Fitting a minibinder to the loops of an F5/8 type C domain

A surface built mostly from loops poses a mixed chemical problem. Aromatic and aliphatic side chains lie among histidines, serines, amides and exposed backbone, so a binder has to cover the nonpolar groups while making up for the water it strips from the polar ones. Here such a site belongs to the F5/8 type C domain containing protein of Carpediemonas membranifera, and the binder is a helical miniprotein of 64 residues.

Target sequence: MKNYSLSDQGASIHSFTSQYHHGCACENLLLRHPSLCWFTSVNENFPQSVVLDMGQDIALDKIGFFLHGENNQNPKHITFHLGPTPDEAAMRLVVDSELEHRGGDFLYPVTETARYVKYTITDNYGGSGSYTTKLFLFGSAACSPE

Starting binder sequence: MSEELRALFDEVLEEVAAEYGIEVDELLLESIPYVDRIEAATTREQFRAILREVAEDYLRRLAQ

Here is the predicted structure of the unmutated complex.
Amino acid sequence: MKNYSLSDQGASIHSFTSQYHHGCACENLLLRHPSLCWFTSVNENFPQSVVLDMGQDIALDKIGFFLHGENNQNPKHITFHLGPTPDEAAMRLVVDSELEHRGGDFLYPVTETARYVKYTITDNYGGSGSYTTKLFLFGSAACSPE
Amino acid sequence: MSEELRALFDEVLEEVAAEYGIEVDELLLESIPYVDRIEAATTREQFRAILREVAEDYLRRLAQ
Repeated sequence: MKNYSLSDQGASIHSFTSQYHHGCACENLLLRHPSLCWFTSVNENFPQSVVLDMGQDIALDKIGFFLHGENNQNPKHITFHLGPTPDEAAMRLVVDSELEHRGGDFLYPVTETARYVKYTITDNYGGSGSYTTKLFLFGSAACSPE
Repeated sequence: MSEELRALFDEVLEEVAAEYGIEVDELLLESIPYVDRIEAATTREQFRAILREVAEDYLRRLAQ
């Protein structure tokens, strides 16, 4: 299975709510780099979100994210919405999870075909902002690549 | 943070990264846990003191 969150696989950022600095921009979620991350603004309340365009319809089998640290900026509660368009009203909520306070991988099995993914942090562990290091969007193209 | 303070922070970030031999983007990422102190800072010397602390903590962790 390929990770369709990566820019070299055709993913791009459609929209986002905030980012603290261009060096921790939401585009870092699309890179293979092990420690570049998206960090939100510190002057805005939750929720904080990013909408990815995978560039094509993907039959997703497993989705999630990676956190490189374990601190008060870790997300405590997240959601994933999936859909054919970037409009949340056209999306389906597929993950709504309160997280253990730890680093590492958080993975959720799904069975859904989508082009757009909305990843939302709705709470953290007391920090003024929150972050995510990598997104995982594992699946296969809905049409065979030629 | 204002555009002017952001530019000052970025300038000091480059200076401290060079001082400690750390890549600028690595020092930036290591500074994220210090963001509340960074947001309270308003002078070059305040930014420098914070970023030197970040750099020293980072290098200490690498040495472990």

All structures and outcomes here are computed predictions about the interface, not measurements. At the start, the binder's first helix meets target Y20 and H21, its second runs past target G23, L36 and F39, and its third reaches target Y20, V42 and S128. Each trial edits the working design, meaning the best one found so far.

Trial 1 makes I32V/D36K. In helix 2, I32 rests against target C24 and F39 and hydrogen-bonds through its backbone to Q73, while D36 in helix 3 bonds to target S128. The variant is predicted to bind far worse than the start. No reliable complex emerges, so the smaller side chain and the reversed charge both remain suspects.

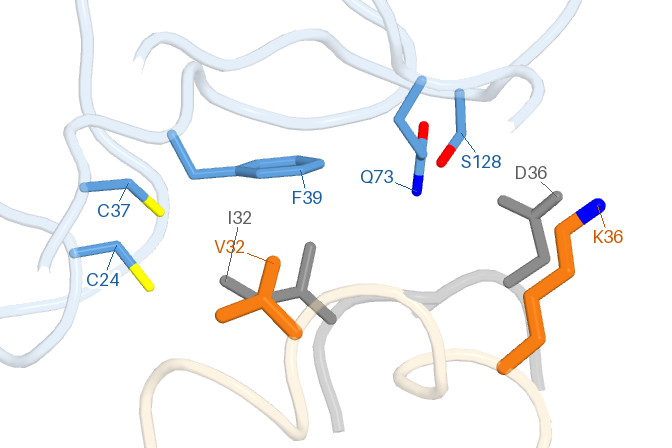
I32V/D36K beside target C24, F39, Q73 and S128, with old side chains gray, new ones orange and target residues blue. Only one of the repeated predictions is pictured each time, with dashes for its possible hydrogen bonds; the description keeps to bonds found in a majority of the models.

Trial 2 changes helix 3 with V35Y/E39I. V35 sits among target Y20, F39 and V42, and E39 touches Y20 and V42 while hydrogen-bonding to the former. This pair scores far below the working design, and its placement is uncertain. The tyrosine may be too bulky, or the loss of the glutamate's bond too costly.

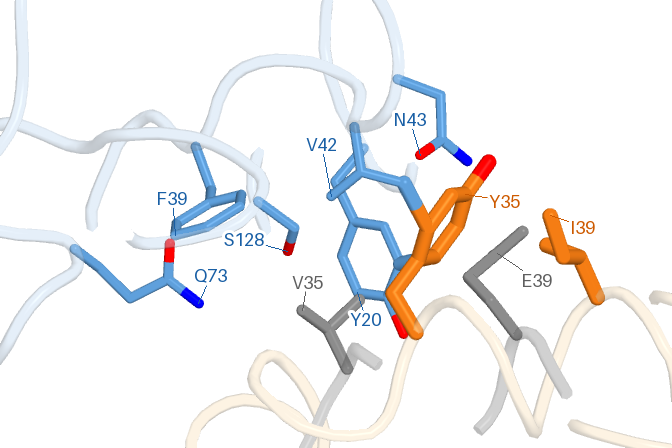
V35Y/E39I near target Y20, F39 and V42.

Trial 3 combines S31A/D36E. S31 in helix 2 has no stable partner on the target, and D36 bonds to target S128. The result is predicted to bind far better and becomes the working design. A31 stays out of contact, but E36 lies against target S128 and bonds to its side chain, its backbone and Q73. Binder P33 now meets target N71, while I32 settles against target Q73, giving up its backbone bond there and its contact with C24. Glutamate's extra methylene plausibly brings the same charge within reach of more donors, although alanine may also stabilize the helix.

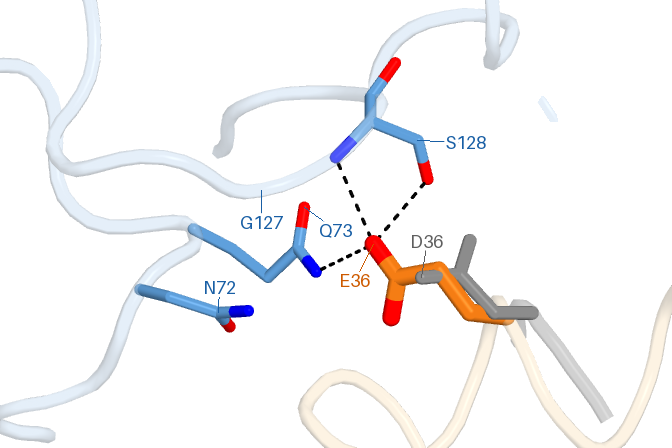
D36E with target Q73 and S128.

Trial 4 introduces E23D/E26R. E23, in a binder loop, makes no lasting contact, and E26 in helix 2 only grazes target S35. Together the edits are predicted to be helpful, and both are kept. R26 lies against target S35 and hydrogen-bonds to it, while D23 brushes target H33 and S35. Arginine's reach and donor groups offer a likely explanation, though neither edit is tested alone.

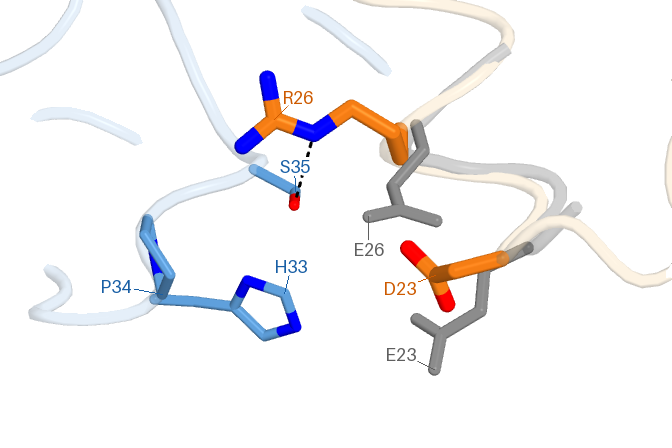
E23D/E26R alongside target H33, P34 and S35.

Trial 5 tests D25V/E39D. D25 in helix 2 touches target L36, and E39 contacts target V42 and bonds to Y20. By the model, this variant is much less likely to bind. It finds no dependable position on the target. Aspartate may be too short to reach Y20, and valine may suit the helix poorly.

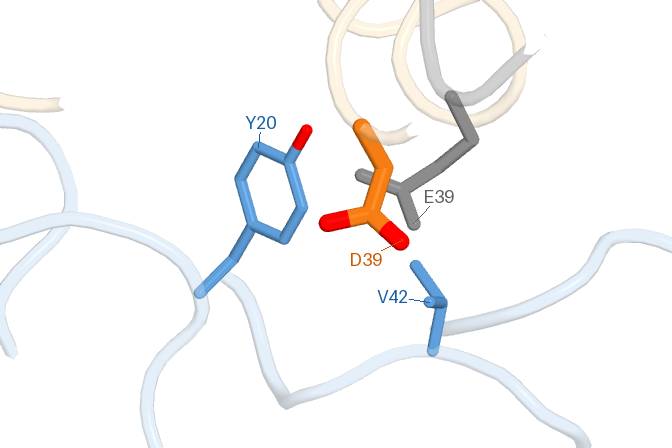
E39D next to target Y20 and V42.

Trial 6 substitutes two amides, D25N/R26Q, for the aspartate against target L36 and the arginine bonded to target S35. The pair is predicted to be harmless but brings no gain, so the working design stands. N25 and Q26 preserve those same contacts, which evidently do not require a charge.

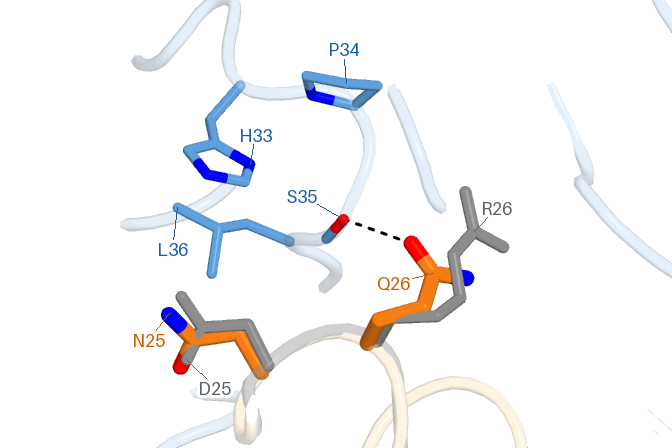
D25N/R26Q facing target S35 and L36.

Trial 7 makes R26H/E36Y, replacing the residues that bond to target S35 and to target Q73 and S128, respectively. A much weaker binder is expected, and the model cannot place it with confidence. A tyrosine ring probably cannot reproduce the carboxylate's network, though the histidine's share is unknown.

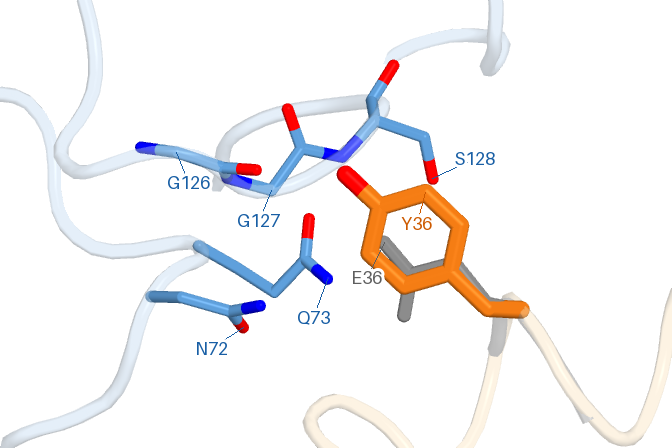
E36Y laid onto the earlier design's pose, near target Q73 and S128.

Trial 8 pairs R26L/P33Q. R26 bonds to target S35, and P33, in the loop between helices 2 and 3, rests on target N71. The variant scores far below the working design. Both new residues merely skim the target. Binder I32 recovers its backbone bond to target Q73 but loses its packing against Q73 and Y131, and E36 loses its bond to Q73. Leucine's side chain cannot hydrogen-bond, and removing proline may loosen the turn that positions its neighbours.

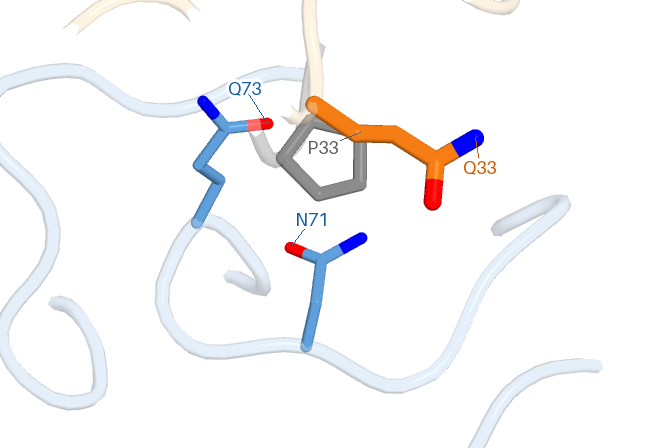
P33Q beside target N71 and Q73.

Trial 9 takes D25N alone, at the contact with target L36. It is predicted to bind better and joins the working design. N25 keeps that contact, and binder L29 now also presses against L36. A neutral amide is probably easier to shelter beside leucine than a carboxylate is. In hindsight, R26Q may have cancelled this benefit in trial 6.

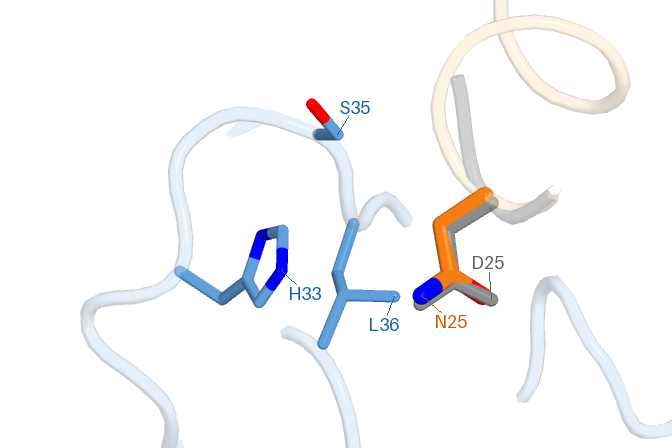
D25N with target H33, S35 and L36.

Trial 10 introduces M1W/D10L. The terminal M1 only brushes target Y20, whereas D10 in helix 1 hydrogen-bonds to target H21. The edits are predicted to be very harmful, leaving no well-defined complex. Losing the bond to histidine is a plausible cause, but the large tryptophan cannot be excluded.

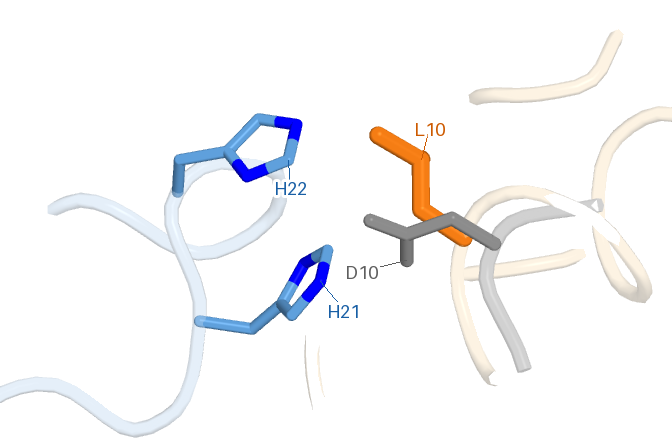
D10L near target H21 and H22.

Trial 11 applies V35K to the valine nestled against target Y20, F39 and V42. The model finds this design far less likely to bind and gives it no reliable placement. A long, charged side chain presumably fits badly on this largely nonpolar patch. With trial 2, this suggests a preference for something both compact and hydrophobic.

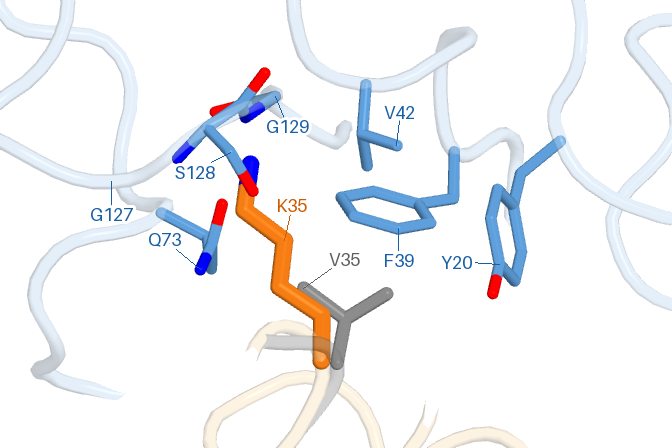
V35K laid onto the earlier design's pose, among target Y20, F39 and V42.

Trial 12 makes R26H/E39L, altering the hydrogen-bond partners of target S35 and Y20. Binding is predicted to be far worse. H26 retains the bond to S35, while L39 touches Y20 and V42 without bonding, and binder V35 loses contact with both. The glutamate may therefore hold helix 3 in place, although histidine could carry a cost of its own.

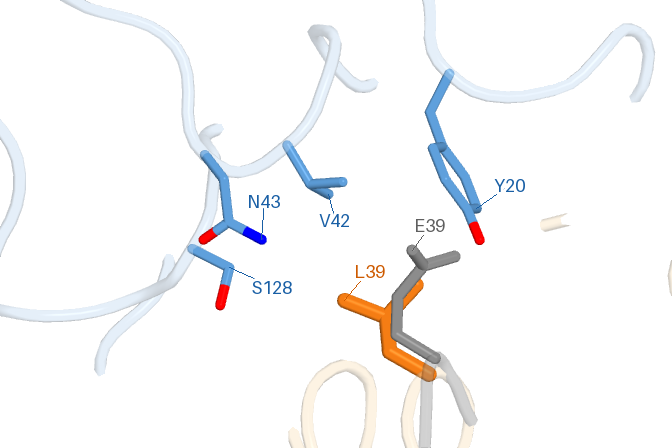
E39L alongside target Y20 and V42.

Trial 13 tests N25Y/P33T, where the old residues touch target L36 and N71, respectively. It scores far below the working design. Y25 still meets L36, but binder L29 no longer does, and T33 only grazes target N71 and Q73. As in trial 8, I32 trades packing against Q73 for a backbone bond, and E36 loses its bond there. The repeated pattern suggests that proline organizes this turn, without clearing the tyrosine of blame.

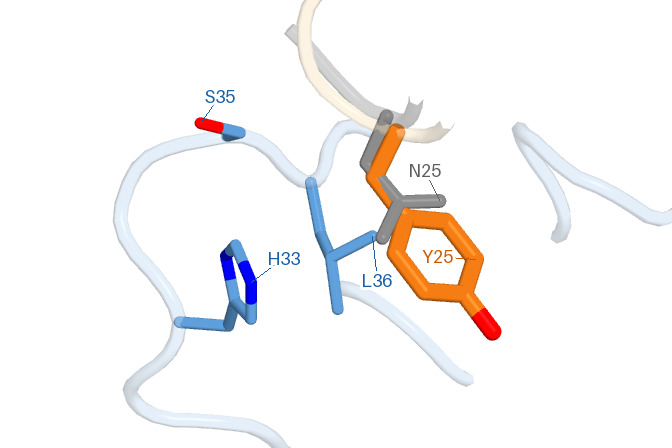
N25Y facing target H33, S35 and L36.

Trial 14 isolates I32V, shortening a side chain that lies against target F39, Q73 and Y131. This is expected to be a weaker binder. V32 keeps the same partners, and the backbone of binder L29 even gains a bond to target H68, so the contacts do not explain the result. Valine may simply fill the space less completely.

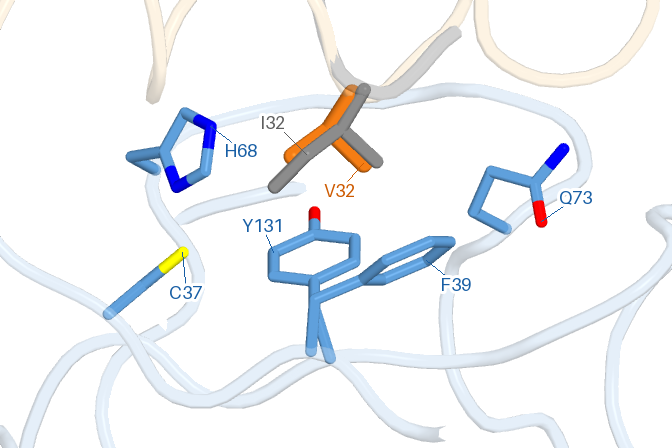
I32V among target F39, H68, Q73 and Y131.

Trial 15 changes helix 1 with F9N/D10Y. F9 leans on target H21, and D10 bonds to it. The pair is predicted to be harmful. N9 makes no stable contact, Y10 touches H21 without a hydrogen bond, and binder L29 slips off target L36. One ring seems a poor substitute for a ring and a carboxylate acting together.

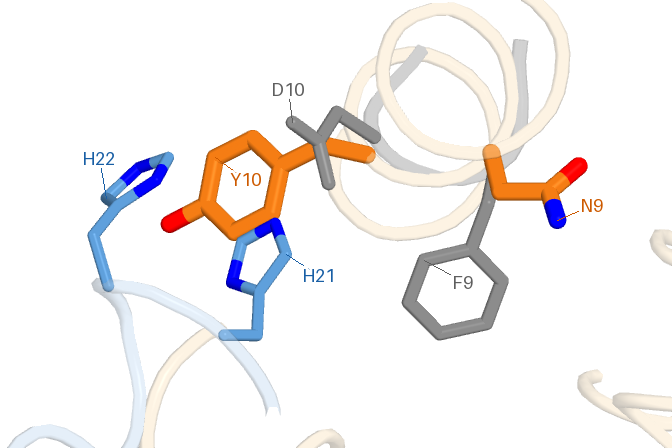
F9N/D10Y beside target H21 and H22.

Trial 16 places R26N/E30N in helix 2, where R26 bonds to target S35 and E30 has no regular partner. The variant is predicted to bind far worse. It docks differently, with N26 bonding to target N71 and the backbone of E70, and N30 to target Q73. These new bonds apparently do not make up for leaving the earlier arrangement.

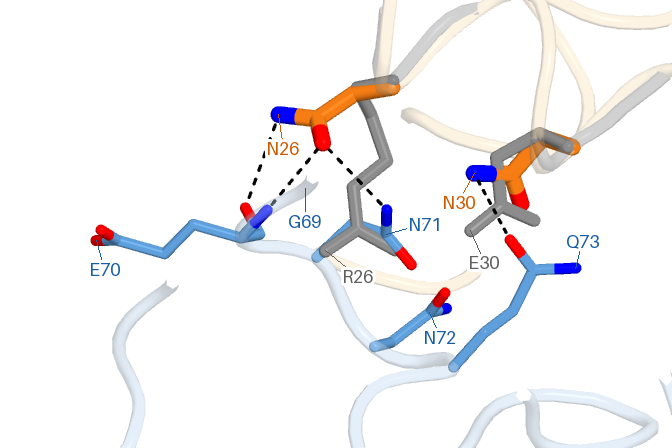
R26N/E30N near target E70, N71 and Q73, with the old binder laid onto the new pose.

The best design overall is that of trial 9, carrying E23D/D25N/E26R/S31A/D36E. It scores far above the start, and its interface is predicted with confidence.

Final binder sequence: MSEELRALFDEVLEEVAAEYGIDVNRLLLEAIPYVERIEAATTREQFRAILREVAEDYLRRLAQ

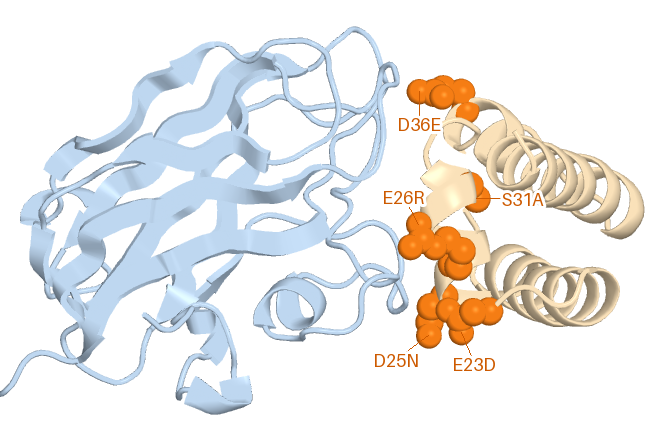
The whole final complex, with the target pale blue, the binder pale orange and side chains that differ from the start as orange spheres.

For this target, the predictions favor a closely fitted hydrophobic center. Binder V35 covers target Y20, F39 and V42, binder I32 meets target F39, Q73 and Y131, and binder L28 and L29 extend the packing toward target H21 and L36. Around that center they favor glutamate at 36 for target Q73 and S128, glutamate at 39 for target Y20, a long donor such as arginine at 26 for target S35, and neutral asparagine at 25 beside target L36. They also favor keeping the binder's P33 in the turn and its F9 and D10 against target H21. Single edits argue against lysine at 35 and a smaller side chain at 32. Paired edits argue, less directly, against replacing the proline, shortening the side chains at 26 or 39, or exchanging the hydrogen-bonding carboxylates for nonpolar or aromatic groups.